Interviewer: The target is a bacterial DUF721 domain-containing protein, with the sequence MEPIAEIIRRVLSRKGLEKGIKEAEVLGKWPQIAGTVLANHAEAVAIEKGILFLRVMDSAWRNELSLLSEELIKKINDDFGEKRVNRIHLI

The starting binder is SDKELLAIVKNLALGDGALNKNGYDSIIQEVSEAAENKDEKAADKAFNKVIKKSSGSDKLKYKKAKKALKKFIKIMKAQ

Predicted complex (target, then binder):
Amino acid sequence: MEPIAEIIRRVLSRKGLEKGIKEAEVLGKWPQIAGTVLANHAEAVAIEKGILFLRVMDSAWRNELSLLSEELIKKINDDFGEKRVNRIHLI
Amino acid sequence: SDKELLAIVKNLALGDGALNKNGYDSIIQEVSEAAENKDEKAADKAFNKVIKKSSGSDKLKYKKAKKALKKFIKIMKAQ
Repeated sequence: MEPIAEIIRRVLSRKGLEKGIKEAEVLGKWPQIAGTVLANHAEAVAIEKGILFLRVMDSAWRNELSLLSEELIKKINDDFGEKRVNRIHLI
Repeated sequence: SDKELLAIVKNLALGDGALNKNGYDSIIQEVSEAAENKDEKAADKAFNKVIKKSSGSDKLKYKKAKKALKKFIKIMKAQ
């Protein structure tokens, strides 16, 4: 994604929209951070004000992710080396 | 507007994530070249290749990313 990220960085840095860029990076990297199995059961659909919205279609997976949300937030933020997500909302 | 640009960026990020998840490195390269050259037709062609082969939420993400990239190219050309 380097060329797309470069274009985005140029436009948004001139407009001071760094927070939006950082949020978009979470959406793009979610499958890599979560791994293929989790990403196929919990789809990233949006991020707003540090809240990552995941769509989960399976009630067993929804219950499991609800219990592990703090660990998942830590995993996401550790991958970026800074706080990008403060809450996960399951749809 | 700034809200519009942020929506474009987030839709592109979702599409990029889906392309990476499914191992579409050659499509990522084509999309990147289309964006760099401000070539809406090339962008359309690249995404249509994966849209045709996809189903479910991945297909939707590719459709939204295609629309977002074409709109971004139009904005960049208008400058």

Designer: All structures and shifts in binding here are computed, and no measurement confirms them.

Interviewer: The first trial is Gly17Tyr/Ser57Lys, in the binder's first and fourth helices. What do the old residues touch, and which way does predicted binding move?

Designer: The starting design has no reliable placement on the target, so its contacts are unknown. Predicted binding moves downward. The variant's placement is uncertain too, leaving the drop unexplained, and the starting design remains the incumbent.

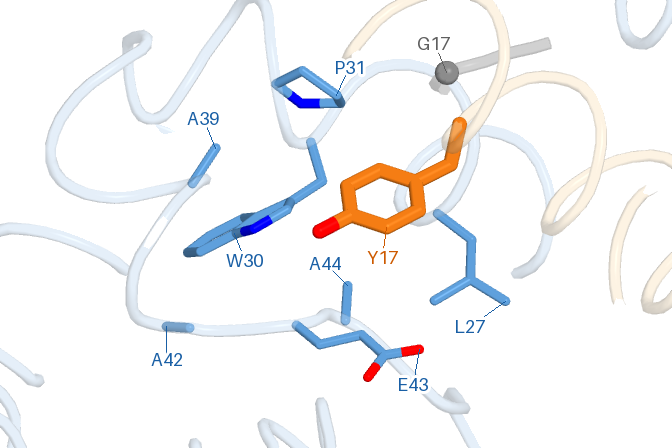
Gly17Tyr near target Leu27, Trp30 and Pro31, with the old side chain gray, the new one orange and target residues blue. Dashes in these pictures mark polar contacts in a single prediction; only those that persist from model to model count as bonds in the text.

Interviewer: Could Leu5Lys, in the first helix, boost binding?

Designer: No, it is predicted to reduce it. A greasy side chain becomes a charged one, but neither has identifiable partners, so the edit is dropped without a clear explanation.

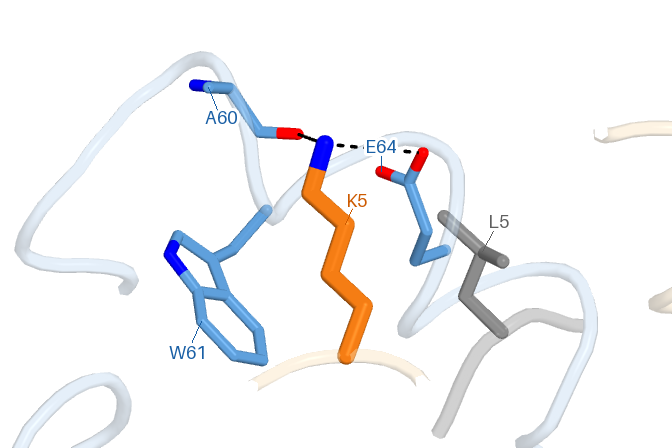
Leu5Lys, with target Ala60, Trp61 and Glu64.

Interviewer: Could Asp2Tyr/Ser32Thr, in the first and second helices, cost the binder some grip?

Designer: Yes, the computed grip loosens. The pair removes a negative charge and adds bulk, but with no dependable pose I can't blame either edit.

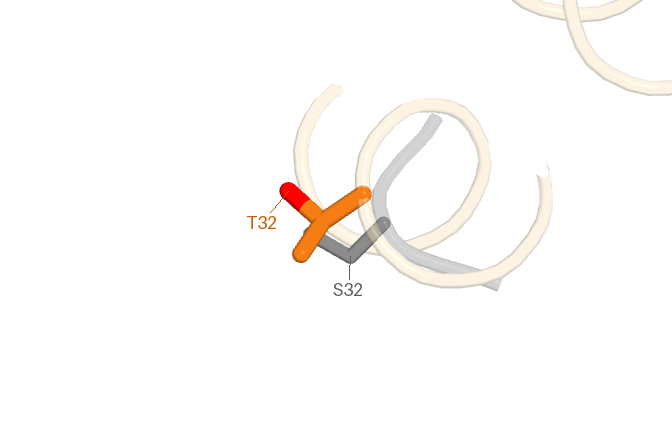
Ser32Thr, with no target residue close enough to draw.

Interviewer: Which direction does binding take with Asp2Tyr alone?

Designer: Downward, by prediction. The tyrosine is unfavorable in this background even without the threonine, though no trustworthy contacts show why.

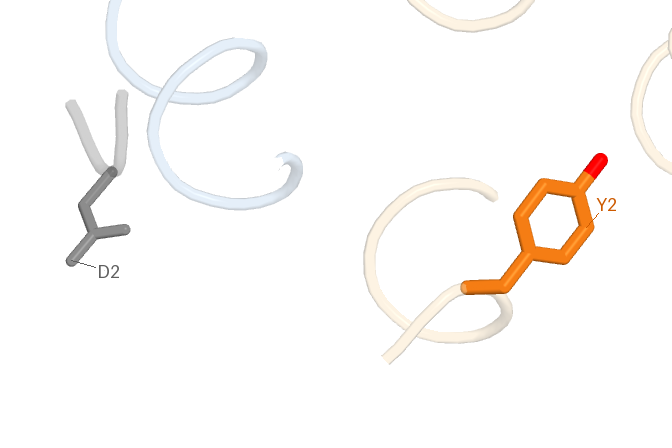
Asp2Tyr, with no target residue within drawing range.

Interviewer: Could Leu6Ala/Ala13Val, both in the first helix, strengthen binding?

Designer: No, binding is expected to weaken, and the pose stays unresolved. Valine suits helices less than alanine does, and shortening leucine removes hydrophobic surface; either might matter.

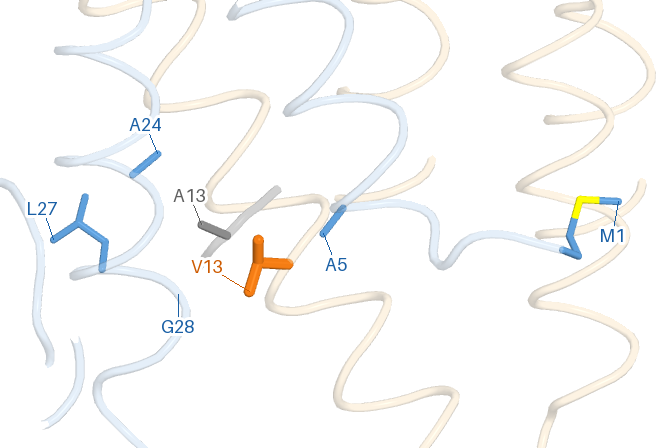
Ala13Val, with target residues including Ala24, Leu27 and Gly28.

Interviewer: Might Val9Glu, in the same helix, loosen the binder's hold?

Designer: Yes, the modelled hold loosens. A charge would be costly if this position needs to be buried, but that is conjecture while the binder has no settled position.

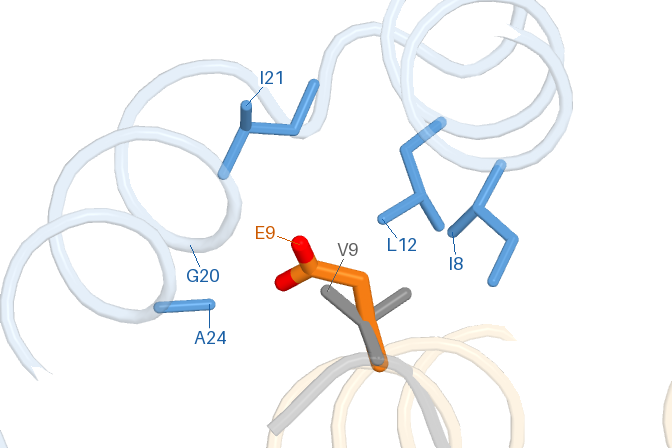
Val9Glu, with target residues including Ile8, Ile21 and Ala24.

Interviewer: Where does binding go with Asp2Tyr/Leu12Asn, both in the first helix?

Designer: Predicted binding goes down, again without a credible pose. The tyrosine already fares worse alone, so I can't tell what the asparagine contributes.

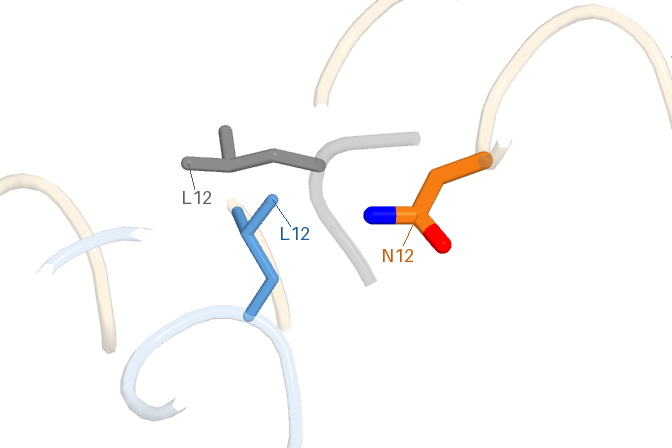
Binder edit Leu12Asn, with the target's own Leu12.

Interviewer: Could Gly17Trp improve binding?

Designer: No, the prediction is for weaker binding. Both aromatic variants here fall behind, perhaps because of their bulk, but the docking is too uncertain to show a clash.

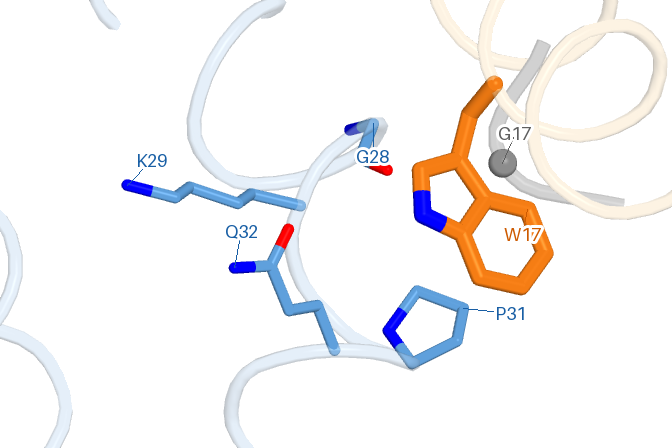
Gly17Trp, with target Gly28, Lys29, Pro31 and Gln32.

Interviewer: Could Gly17Asp/Val31Tyr, in the first and second helices, weaken the grip?

Designer: Yes, the predicted grip slackens. A charge and a large ring arrive together, and the unresolved complex can't separate their effects.

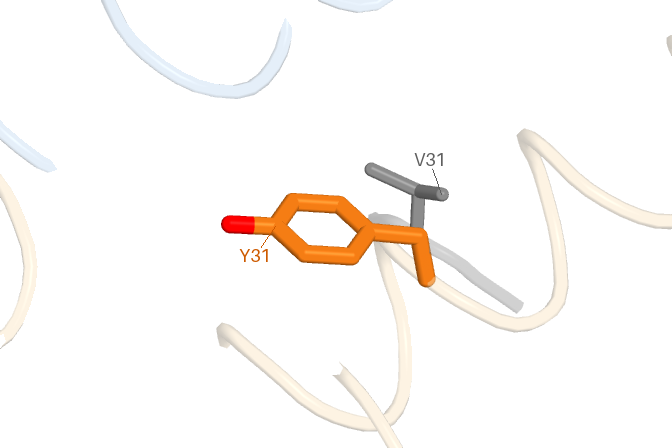
Val31Tyr, with no target residue near enough to show.

Interviewer: Which way does Leu5Val/Ala13Ile, in the first helix, shift binding?

Designer: Downward, as computed. Both new side chains branch close to the backbone, which may destabilize the helix. There are no reliable contacts to offer another reason.

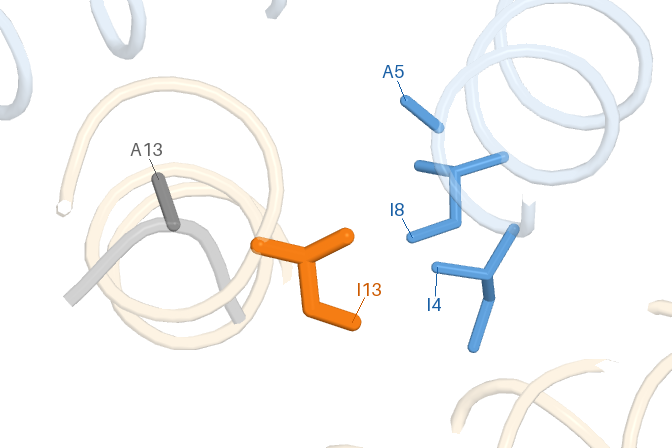
Ala13Ile, with target Ile4, Ala5 and Ile8.

Interviewer: Could Leu14Ile/Lys61Pro, in the first and fourth helices, raise affinity?

Designer: No, predicted affinity falls, and the placement remains doubtful. Proline interrupts a helix's backbone hydrogen bonds, making it a suspect, but the pair doesn't isolate it.

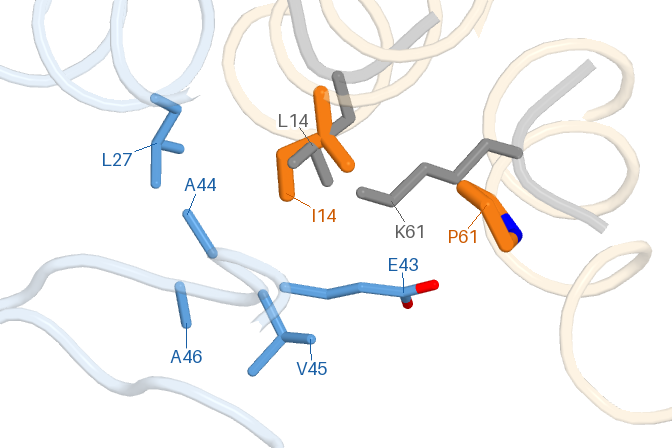
Leu14Ile/Lys61Pro, with target residues including Leu27, Glu43 and Val45.

Interviewer: Does Asp2Ile cost the binder some grip?

Designer: Yes, in the prediction it does, still with no firm pose. Aspartate near a helix's amino end often stabilizes it, a benefit that isoleucine and tyrosine would both forfeit.

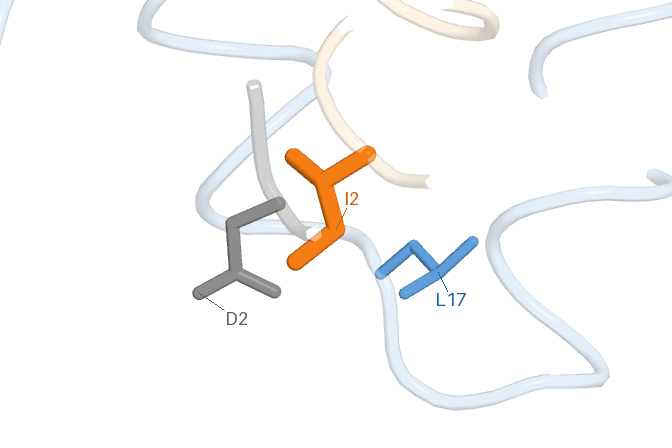
Asp2Ile, with target Leu17.

Interviewer: How does binding move with Leu14Phe?

Designer: It moves down in the calculation. The position stays hydrophobic but gains a rigid ring, and with the pose undetermined, the cause is unclear.

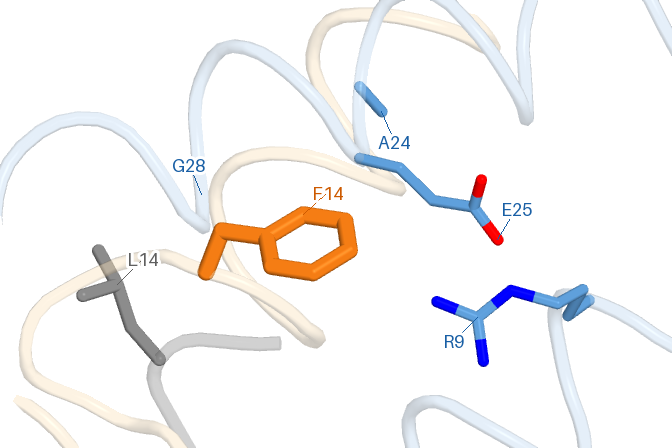
Leu14Phe, with target Arg9, Ala24, Glu25 and Gly28.

Interviewer: Could Leu12Pro enhance binding?

Designer: No, it is expected to reduce it. Proline may kink the first helix, an inference from general chemistry, since no convincing complex emerges.

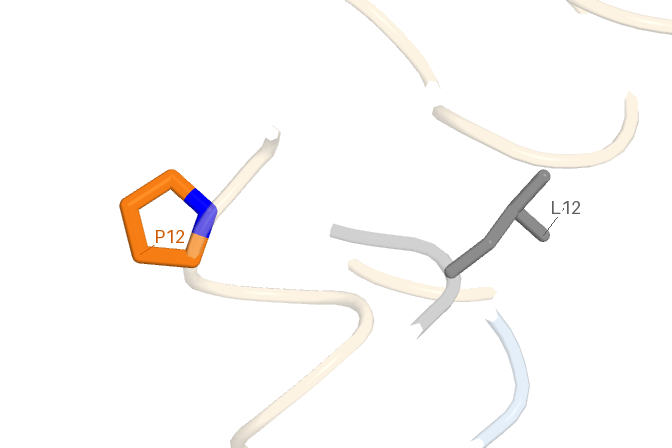
Leu12Pro, with no target residue close enough to appear.

Interviewer: Could Lys10Tyr, also in the first helix, loosen the grip?

Designer: Yes, the computed grip weakens. A flexible positive side chain becomes aromatic, but no dependable contacts account for the loss. The starting design is still the incumbent.

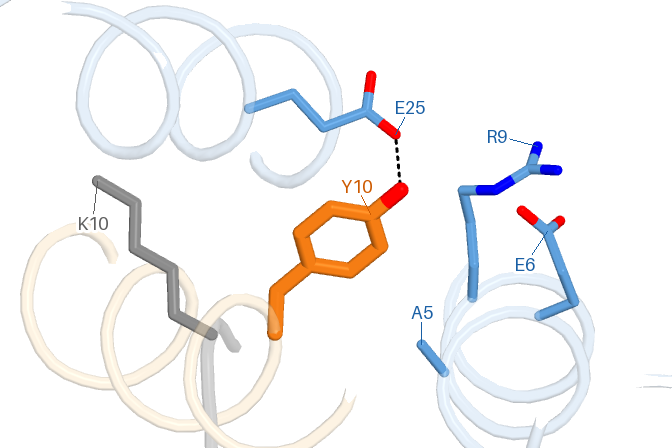
Lys10Tyr, with target Ala5, Glu6, Arg9 and Glu25.

Interviewer: Which direction does binding move with Phe72Leu, in the fourth helix?

Designer: Phe72 likewise has no assignable contacts. Predicted binding moves upward, and this becomes the incumbent. The binder now takes a credible pose, with Leu72 resting against Val11 and Leu12 on a target helix. Leucine keeps the hydrophobic character but is smaller and more flexible, so it plausibly fits that aliphatic patch better than a ring. As a lone edit, it earns the credit.

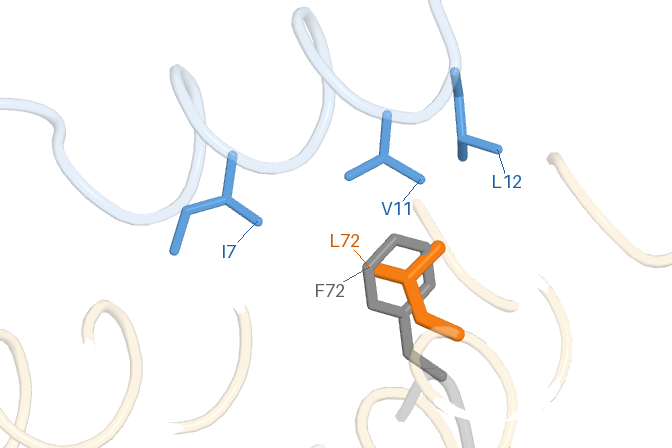
Phe72Leu, with target Ile7, Val11 and Leu12.

Interviewer: Now comes Leu5Lys/Gly17Ala. In the incumbent, Leu5 lies against target Leu12 and Leu17, while Gly17 only grazes target Leu27, Gly28 and Pro31. Could the pair boost binding?

Designer: Yes, it is predicted to, and both edits carry forward. Ala17 nestles against target Gly28 and Pro31. Its methyl may fill a shallow space while steadying the helix, which would fit the poorer showing of variants with larger residues there. Lys5 keeps both leucine contacts, presumably through its hydrocarbon stem, but brings positive charge near target Arg14.

Elsewhere, binder Lys21 meets target Asn40, Ser32 meets Met1, and Glu36 hydrogen-bonds to the backbone of Glu2. Binder Lys10 loses its hydrogen bond to the target's Ile47 backbone and its salt bridge with Glu48, and binder Leu14 leaves Val45. Leu5Lys alone fares worse in the starting design, so I suspect the alanine helps, but the background differs and neither edit is isolated here.

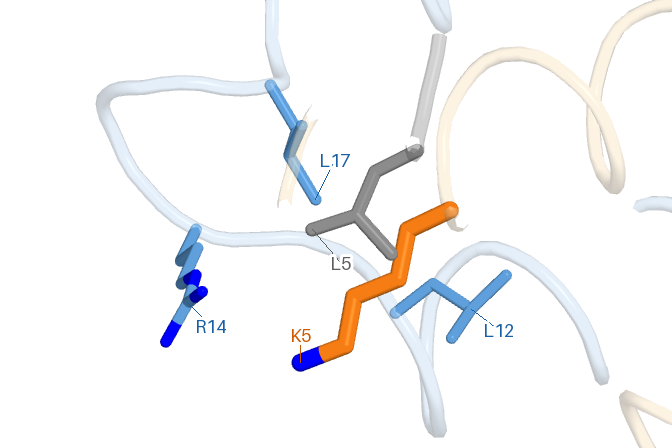
Leu5Lys, with target Leu12, Arg14 and Leu17.

Interviewer: Take Leu14His/Met76Leu. Leu14 sits against target Leu27, and Met76, in the fourth helix, against target Ile7 and Val11. Could this cost the binder some grip?

Designer: Yes, the predicted grip loosens greatly, and the binder no longer has a reliable pose. The incumbent stays. Histidine puts a polar ring at a hydrophobic contact, while branched leucine may lack methionine's reach. Variants with isoleucine or phenylalanine at 14 also fall behind, hinting that leucine's shape matters, but either edit could cause this loss.

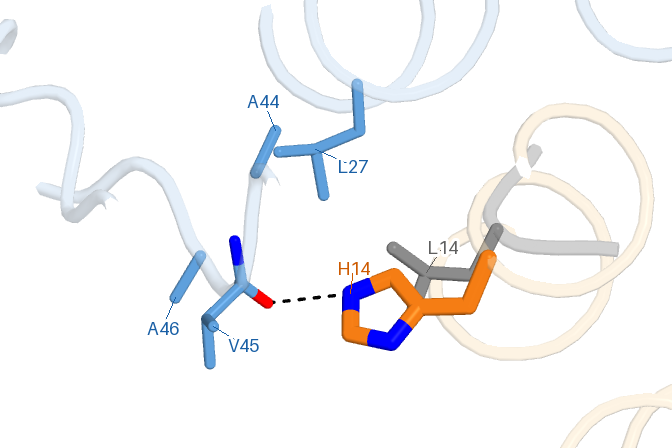
Leu14His, with target Leu27, Ala44, Val45 and Ala46.

Interviewer: Consider Asn20Gln/Glu33Lys. Asn20, in the first helix, leans on target Pro31, and Glu33, in the second, just brushes target Met1. Which way does binding move?

Designer: Upward, by prediction, giving a new incumbent. Gln20 keeps the Pro31 contact and adds hydrogen bonds to target Gln32 and the backbone of Gly28. Its extra methylene probably brings the amide within reach. Lys33 still only skims Met1. Binder Lys21 also gains a backbone hydrogen bond to target Asn40, and Glu36 now contacts Met1. The contacts point toward the glutamine, though the charge reversal could contribute too.

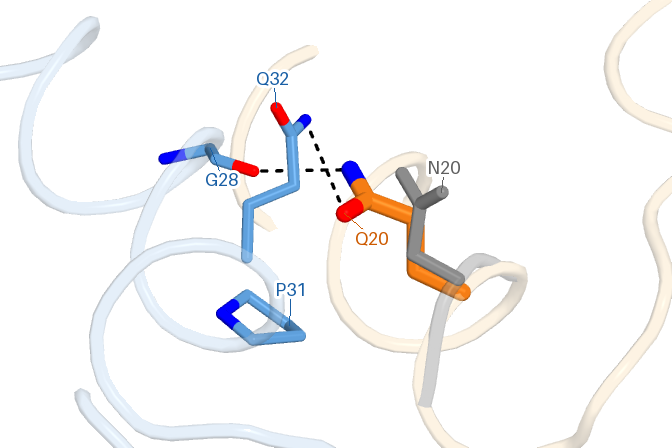
Asn20Gln, with target Gly28, Pro31 and Gln32.

Interviewer: Which design is best overall?

Designer: The one carrying Leu5Lys/Gly17Ala/Asn20Gln/Glu33Lys/Phe72Leu. It is predicted to bind far better than the start, with a confidently modelled interface. Its sequence is SDKEKLAIVKNLALGDAALQKNGYDSIIQEVSKAAENKDEKAADKAFNKVIKKSSGSDKLKYKKAKKALKKLIKIMKAQ

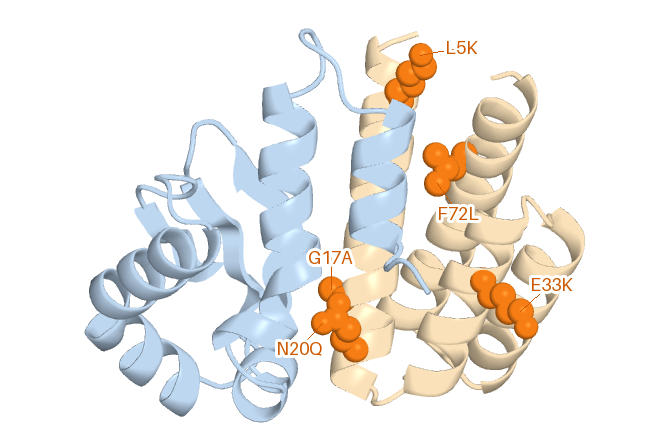
The final complex, with the target pale blue, the binder pale orange and the side chains that differ from the start as orange spheres.

Interviewer: What does this target want from a binder?

Designer: The predictions favor aliphatic side chains against its helices. From the binder's fourth helix, Leu72, Ile75 and Met76 cover target Ile7, Val11 and Leu12, with leucine preferred to phenylalanine at 72. From the first helix, Leu6 meets target Leu17 and Gly20, Val9 meets Ile8, Ile21 and Ala24, and Leu12 meets Ile8. Binder Leu14 spans target Leu27 and Val45. Small residues appear to suit binder positions 13, opposite Ala24, and 17, opposite Gly28 and Pro31.

Around that core, the favored design places polar partners. Binder Gln20 reaches target Gly28 and Gln32, while Asp2 and Lys61 form salt bridges with target Arg14 and Glu43, respectively. Binder Ser32, Glu36 and Gln79 hydrogen-bond to the target backbone at Ile4, Glu2 and Val11.

The predictions argue against bulk at binder positions 13 and 17, charge at 9, replacing Asp2 or Leu14, and proline within helices. Those warnings are tentative, since most come from uncertain poses and several from paired edits.